The target was Wound-induced protein 1 from lamiids, or possibly one domain of it.

Target sequence: MSSAVTAIEQLYEAVSSGGDVSGLIGSELEWWFHGPQKCDYMMRKLTGKSTAVDLKFEPRNMEAIDDVVIVEGWEGEAYWVHVWTLKNGVITHLREYFNTWLTVTDVCRPLCYSAGAAPLWQSHHQQYQQLPQRSMPGLMLAI

Starting nanobody (VHH), numbered sequentially along the chain: EVQLVESGGGVVQPGGSLRLSCVASRINVRDNAMAWYRQTPGNQRDWLATIYVNDQTVYADSVKGRFTVSRDNAKNTVYLQMNSLRPEDTALYYCRDKLRDYWGQGTLVTVSS

Co-folded model of the target and the binder:
Amino acid sequence: MSSAVTAIEQLYEAVSSGGDVSGLIGSELEWWFHGPQKCDYMMRKLTGKSTAVDLKFEPRNMEAIDDVVIVEGWEGEAYWVHVWTLKNGVITHLREYFNTWLTVTDVCRPLCYSAGAAPLWQSHHQQYQQLPQRSMPGLMLAI
Amino acid sequence: EVQLVESGGGVVQPGGSLRLSCVASRINVRDNAMAWYRQTPGNQRDWLATIYVNDQTVYADSVKGRFTVSRDNAKNTVYLQMNSLRPEDTALYYCRDKLRDYWGQGTLVTVSS
Repeated sequence: MSSAVTAIEQLYEAVSSGGDVSGLIGSELEWWFHGPQKCDYMMRKLTGKSTAVDLKFEPRNMEAIDDVVIVEGWEGEAYWVHVWTLKNGVITHLREYFNTWLTVTDVCRPLCYSAGAAPLWQSHHQQYQQLPQRSMPGLMLAI
Repeated sequence: EVQLVESGGGVVQPGGSLRLSCVASRINVRDNAMAWYRQTPGNQRDWLATIYVNDQTVYADSVKGRFTVSRDNAKNTVYLQMNSLRPEDTALYYCRDKLRDYWGQGTLVTVSS
């Protein structure tokens, strides 16, 4: 588990510097996006499809829960959360969220249930709760 | 303009300890991920440790268990406690504000007998 956070730290260092991420990401990355259209900035970076002035992904918070590393950051009016899943030290899944307030309630498969449990993780950036109504829809997820 | 000033470097024998400080101005260390790097001549800067806004810390394998990153938000200062120092730890040490990509001037650590 501690190696998962190190791998994700190295990913963001490489993405920020234009470095090589090929050793960190599996051959078939499963990707999911929630947010406004064309705001899938991380996948655009990872696939080389964004060359314009882009959002810099500098993490402000990072936390591991089992095989999952949850990373959030914000800059200006942008707020992002990336949920990375690793298997054997290699990234296999990305859930990308943009301008979305996220609460993670479970990291189990759909049949795993913990009634009344506190959230495992929640978006931290309270000052973005004061943004215009359209900027921070909330989600509650089992992941 | 953001400034980061590292200090606390010096000469120490193998097995010794040093505590580096990084005093920030024009940013709050509370609100930013702060990191330590080191550089030897002719090489790129190597990442060592990061402290995140939620106080999560992450370490490179080469220093895990020997180095500890921390901060004092009231003094706007980030620290690197270095224990069990080895000759391989001889380098110029830098702190960095990862969000704004600003670097300090560095502080030299020499580990030699």

Nothing was measured in a laboratory: all structures and effects on binding were predicted by computation.

## Variant 1: R96N

The swap R96N, in the binder's CDR3, was predicted to diminish binding relative to the starting design, which remained the baseline. R96 had formed a salt bridge with target E13. Asparagine is shorter and neutral, so it probably lacked both the reach and the charge to engage that glutamate, although the variant could not be placed reliably on the target.

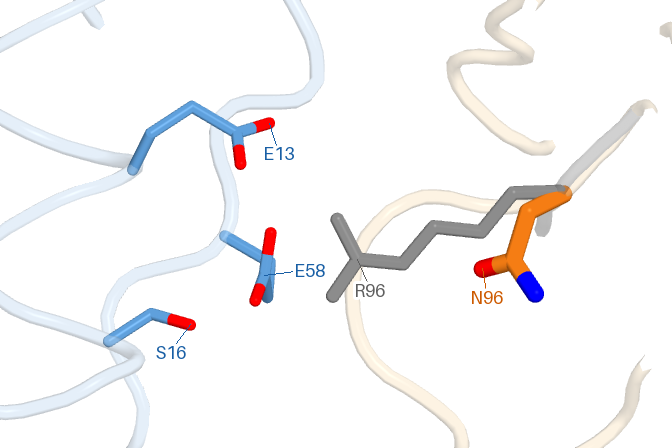
R96N overlaid on the baseline pose, with the old side chain gray, the new one orange and target E13, S16 and E58 blue. The close-ups each come from a single predicted structure, whose polar contacts are dashed; only those that persist from model to model count as bonds in the text.

## Variant 2: Y52I and L99N

With Y52I in CDR2 and L99N in CDR3, the modelled interaction got much weaker, and neither swap was kept. Binder Y52 had hydrogen-bonded to target E9 while lying against target P59, R60, N61 and M62, whereas L99 only grazed target E58, R60 and W74. No dependable pose emerged. Losing the tyrosine's ring and hydroxyl seemed the likelier cause, but the pair did not isolate it.

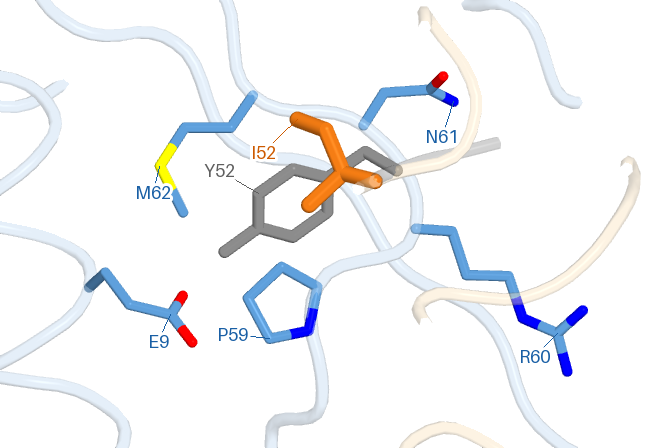
Y52I beside target E9, P59, R60, N61 and M62.

## Variant 3: D31Y and V58W

Pairing D31Y in CDR1 with V58W in CDR2 had a strongly negative predicted effect, so the baseline stood. The backbone of binder D31 had hydrogen-bonded to target R60, and V58 had rested against V5 on the target's helix. A backbone bond can survive a change of side chain, while tryptophan may have been too bulky for the valine's place. With the variant's position uncertain, either swap could have been responsible.

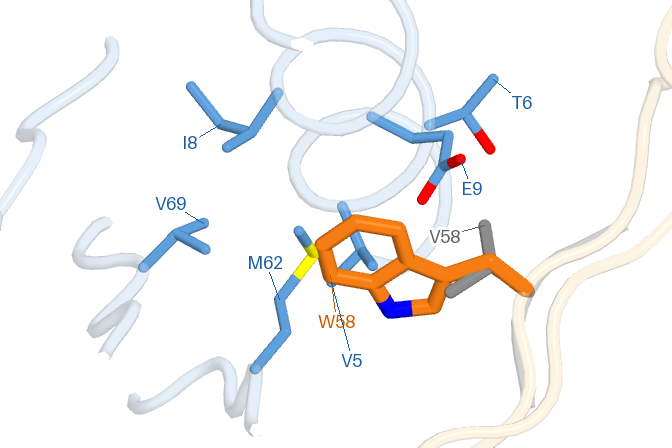
V58W superimposed on the baseline pose, with target V5, T6, I8, E9, M62 and V69.

## Variant 4: A33I and T50K

A33I in CDR1 and T50K in CDR2 were together predicted to diminish binding greatly and were dropped. Binder A33 had lightly touched target P59, and T50 had made a hydrogen bond to target E9. Lysine might look like a natural partner for a glutamate, but it is far longer than threonine. Both swaps added bulk, making crowding plausible, though there was no trustworthy pose to confirm it.

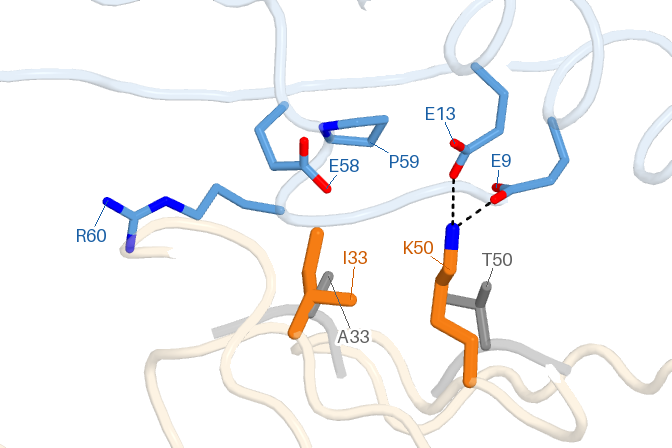
T50K and A33I with target E9, E13, E58, P59 and R60.

## Variant 5: A33S and K98R

For A33S in CDR1 plus K98R in CDR3, the predicted effect was strongly negative, leaving the baseline unchanged. Binder K98 had formed salt bridges with both E9 and E13 of the target; the new contacts could not be established. Arginine keeps the charge, but its broad, flat tip may have fitted poorly between the glutamates. Serine also brought a polar group near target P59 and could have contributed.

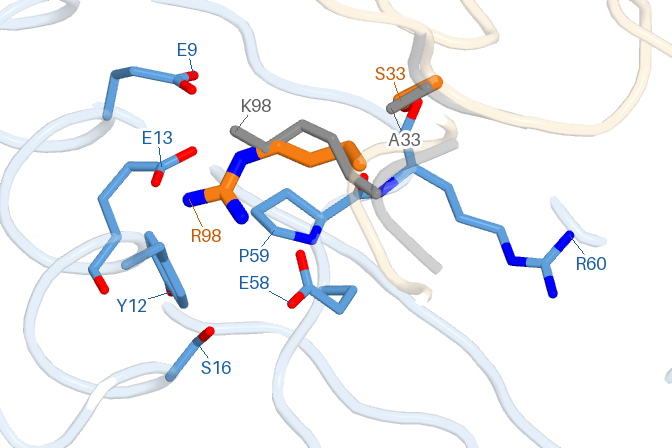
K98R and A33S overlaid on the baseline pose, with target residues including E9, E13 and P59.

## Variant 6: V53P and L99K

V53P in CDR2 combined with L99K in CDR3 was predicted to boost binding, and this variant became the baseline. Binder V53 had leaned on target R60 and shared a backbone hydrogen bond with it, whereas proline, which has no amide hydrogen, only brushed R60 and N61. K99 packed against R60 more than leucine had, despite bringing two positive charges close together.

Elsewhere, binder framework residue W47 gained packing against target Q10 and E13, while binder D31 lost its bond to R60 and N54 lost its contacts with N61. Closer seating on the helix may have outweighed those losses, but the contacts gave no clear explanation.

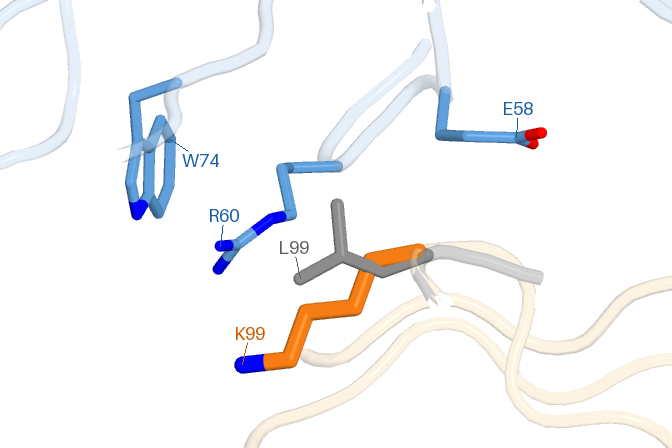
L99K near target E58, R60 and W74.

## Variant 7: V58I and K99L

After V58I in CDR2 and the reversion K99L in CDR3, the modelled interaction became far weaker, so both were discarded. Binder V58 had sat against target V5, and K99 against target R60. The variant found no convincing pose. Even one extra methyl group may have crowded position 58, or leucine may have suited the proline-containing design poorly.

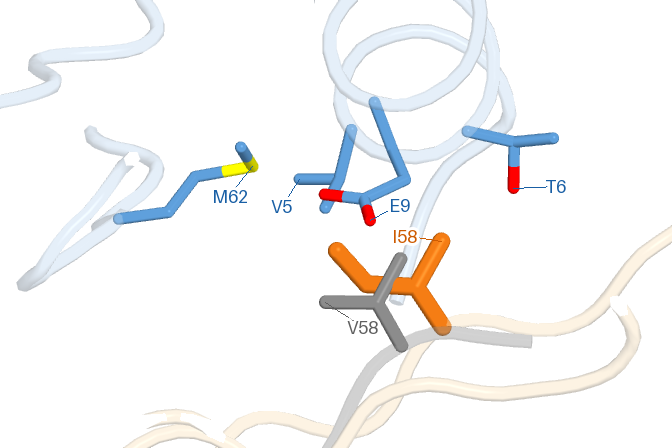
V58I next to target V5, T6, E9 and M62.

## Variant 8: Y59W

The single CDR2 swap Y59W was predicted to diminish binding sharply and was not carried forward. Binder Y59 had hydrogen-bonded to target T6 through its backbone, which tryptophan could in principle also do, so that contact did not explain the result. The larger ring perhaps disturbed the binder's local shape, but the variant's placement was unresolved.

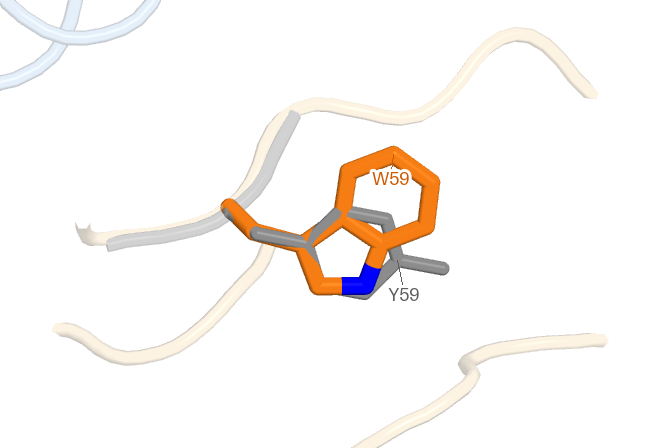
Y59W superimposed on the baseline pose, with no target residue near enough to be drawn.

## Variant 9: D31G and P53G

The predicted effect of D31G in CDR1 with P53G in CDR2 was negative, and the baseline held. By now binder D31 had no consistent target contact and P53 only skimmed target R60 and N61, so there was little direct contact to lose. Glycine makes loops more flexible, which may have raised the cost of holding a binding shape. No reliable pose was available to check this.

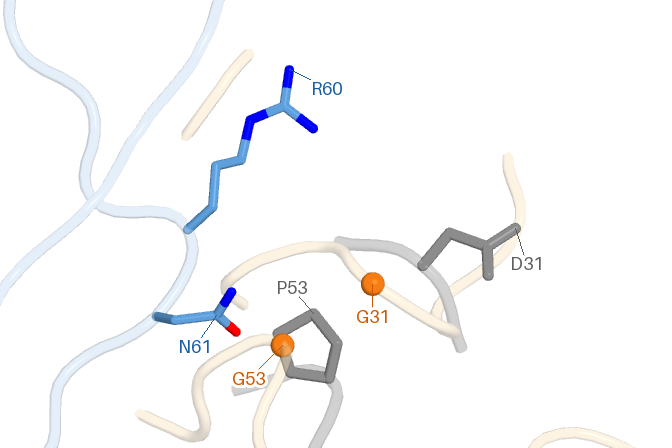
P53G and D31G with target R60 and N61.

## Variant 10: Y52F and D101L

Y52F in CDR2 and D101L in CDR3 made the modelled interaction much weaker and were set aside. Phenylalanine retained the ring that had covered target P59 through M62, but lacked the hydroxyl for bonding to target E9. Binder D101 had only a marginal contact with target K56. The missing hydroxyl was therefore the stronger suspect, although the new contacts were uncertain and leucine may have done harm of its own.

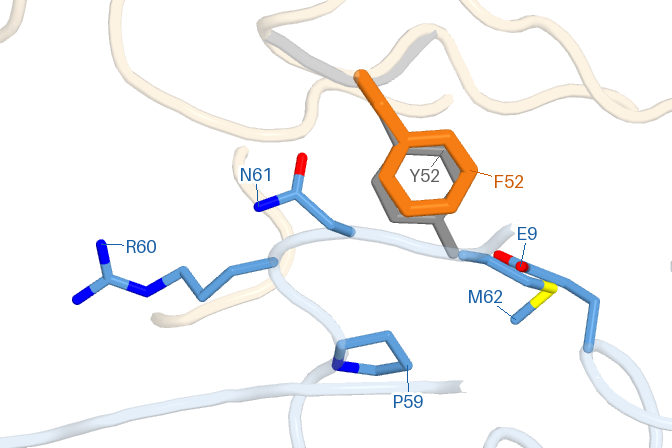
Y52F overlaid on the baseline pose, with target E9, P59, R60, N61 and M62.

## Variant 11: Q56L and V58K

Two CDR2 swaps, Q56L and V58K, had a strongly negative predicted effect, and the baseline stayed in place. Binder Q56 had made glancing contact with target M62, E63 and A64, while V58 had supplied a nonpolar partner for target V5. The variant could not be positioned with confidence, but a long, charged lysine seemed a poor match for that hydrophobic contact.

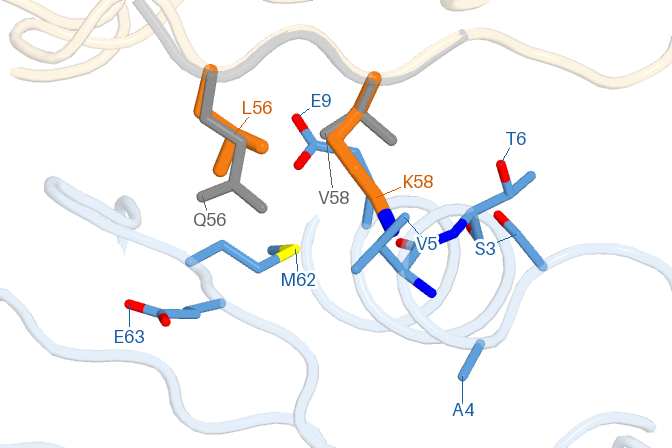
V58K and Q56L superimposed on the baseline pose, with target residues including V5, T6, E9 and M62.

## Variant 12: Q56L

On its own, Q56L was predicted to boost binding greatly, and it joined the baseline. Where the binder's glutamine had hardly met the target strand, leucine packed against target M62. Methionine is flexible and largely nonpolar, so burying it against leucine plausibly accounted for the gain.

This variant differed from the previous one only at position 58, which tied that earlier loss to V58K. A helpful swap had been hidden by its partner.

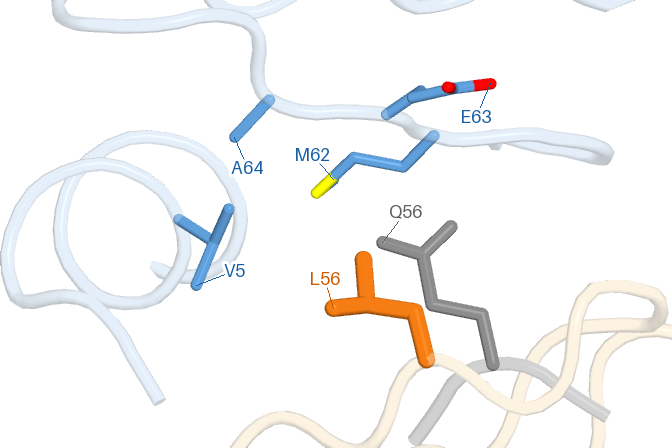
Q56L beside target V5, M62, E63 and A64.

## Variant 13: L56E and Y59H

With L56E and Y59H, both in CDR2, the modelled interaction got far weaker, and neither was retained. Glutamate put a charge where binder L56 had covered target M62, probably undoing the hydrophobic contact. Histidine replaced the tyrosine whose backbone bonded to target T6. The pose was too uncertain to interpret, and their separate contributions remained unknown.

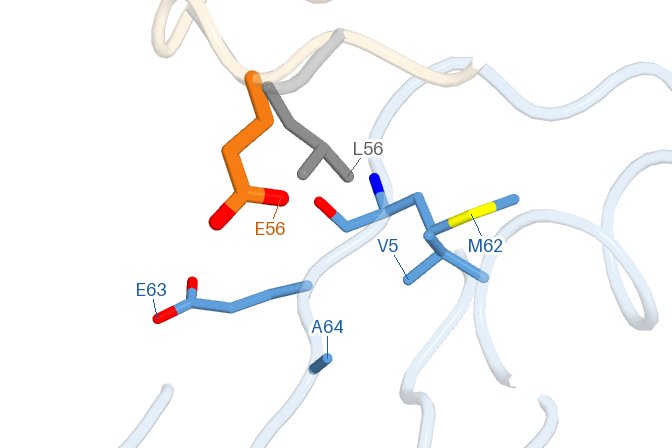
L56E overlaid on the baseline pose, with target V5, M62, E63 and A64.

## Variant 14: K99N and D101A

The CDR3 swaps K99N and D101A had a positive predicted effect, and both entered the baseline. Binder N99 still lay against target R60, but without lysine's like charge, while position 101 had no lasting target contact before or after. Relief of repulsion was a reasonable explanation, though neither swap was tested alone. Asparagine's acceptance here also fitted the suspicion that Y52I had caused the loss in variant 2.

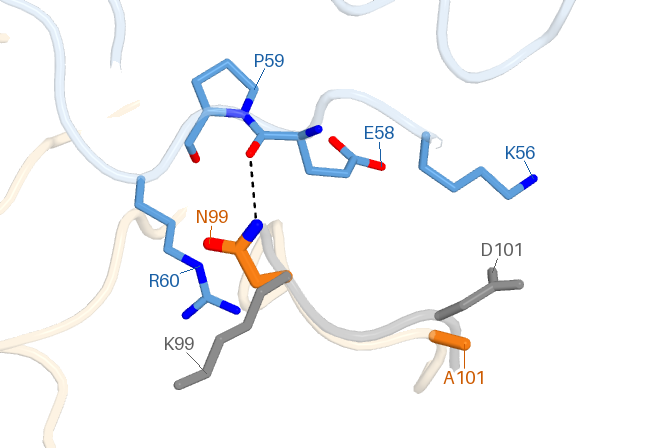
K99N and D101A with target K56, E58, P59 and R60.

## Variant 15: N99Q

N99Q in CDR3 was predicted to leave binding about the same, so the baseline kept asparagine. The longer glutamine preserved the packing against target R60 and added hydrogen bonds to R60 and the backbone of target P59. Binder T50 also gained packing against target E9. These additions did not explain the neutral result; the cost of ordering a longer side chain and displacing water may have offset them.

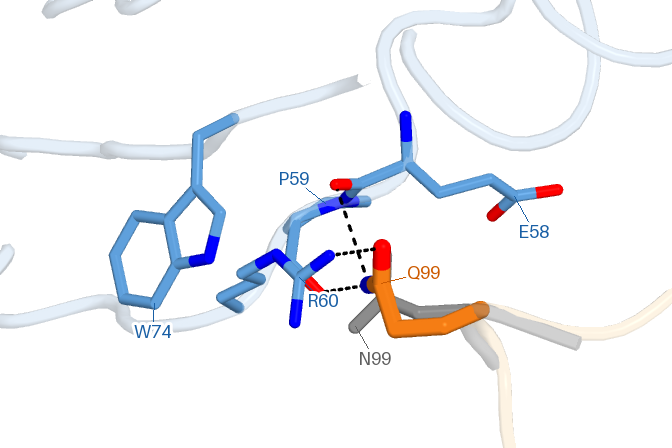
N99Q near target E58, P59, R60 and W74.

## The final design

The best design overall was variant 14, carrying V53P, Q56L, L99N and D101A relative to the start. Its modelled interaction was far stronger than the starting design's, and its interface was predicted with confidence.

Final sequence: EVQLVESGGGVVQPGGSLRLSCVASRINVRDNAMAWYRQTPGNQRDWLATIYPNDLTVYADSVKGRFTVSRDNAKNTVYLQMNSLRPEDTALYYCRDKNRAYWGQGTLVTVSS

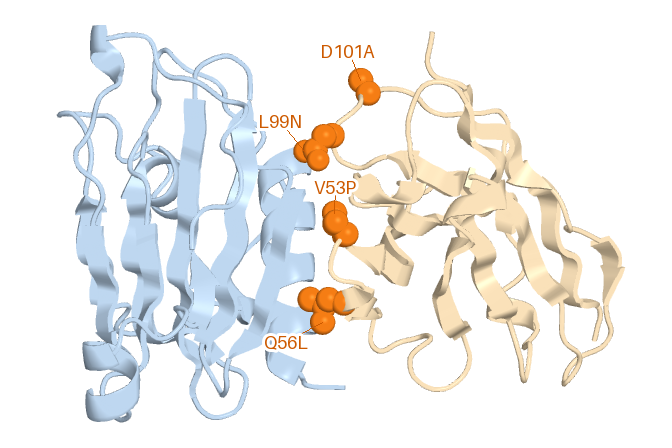
The final complex, with the target pale blue, the binder pale orange and side chains that differ from the start as orange spheres.

## What the predictions favored

Along the target's helix, the predictions favored hydrogen-bond donors and a well-placed positive charge facing E9 and E13. Binder K98 bridged both glutamates, T50 and Y52 bonded to E9, Y37 bonded to E13, and W47 packed across the helix. Compact, nonpolar V58 fitted against target V5, T6 and E9, while binder K64 and the backbone of Y59 bonded to T6.

Along the target's neighboring loop and strand, they favored tyrosine at binder position 52 to cover target P59 through M62, leucine at 56 against M62, and a neutral amide at 99 beside target R60. Binder N54 bonded to the backbone of M62, and R96 supplied a long, positive side chain, finally paired with target E58. P53 and A101 were carried along without being tested alone.

The clearest swaps to avoid in the binder were R96N, V58K and Y59W. Paired swaps argued, less conclusively, against replacing Y52 or K98, enlarging positions 33, 50 or 58, putting a negative charge at 56, or introducing glycines at 31 and 53.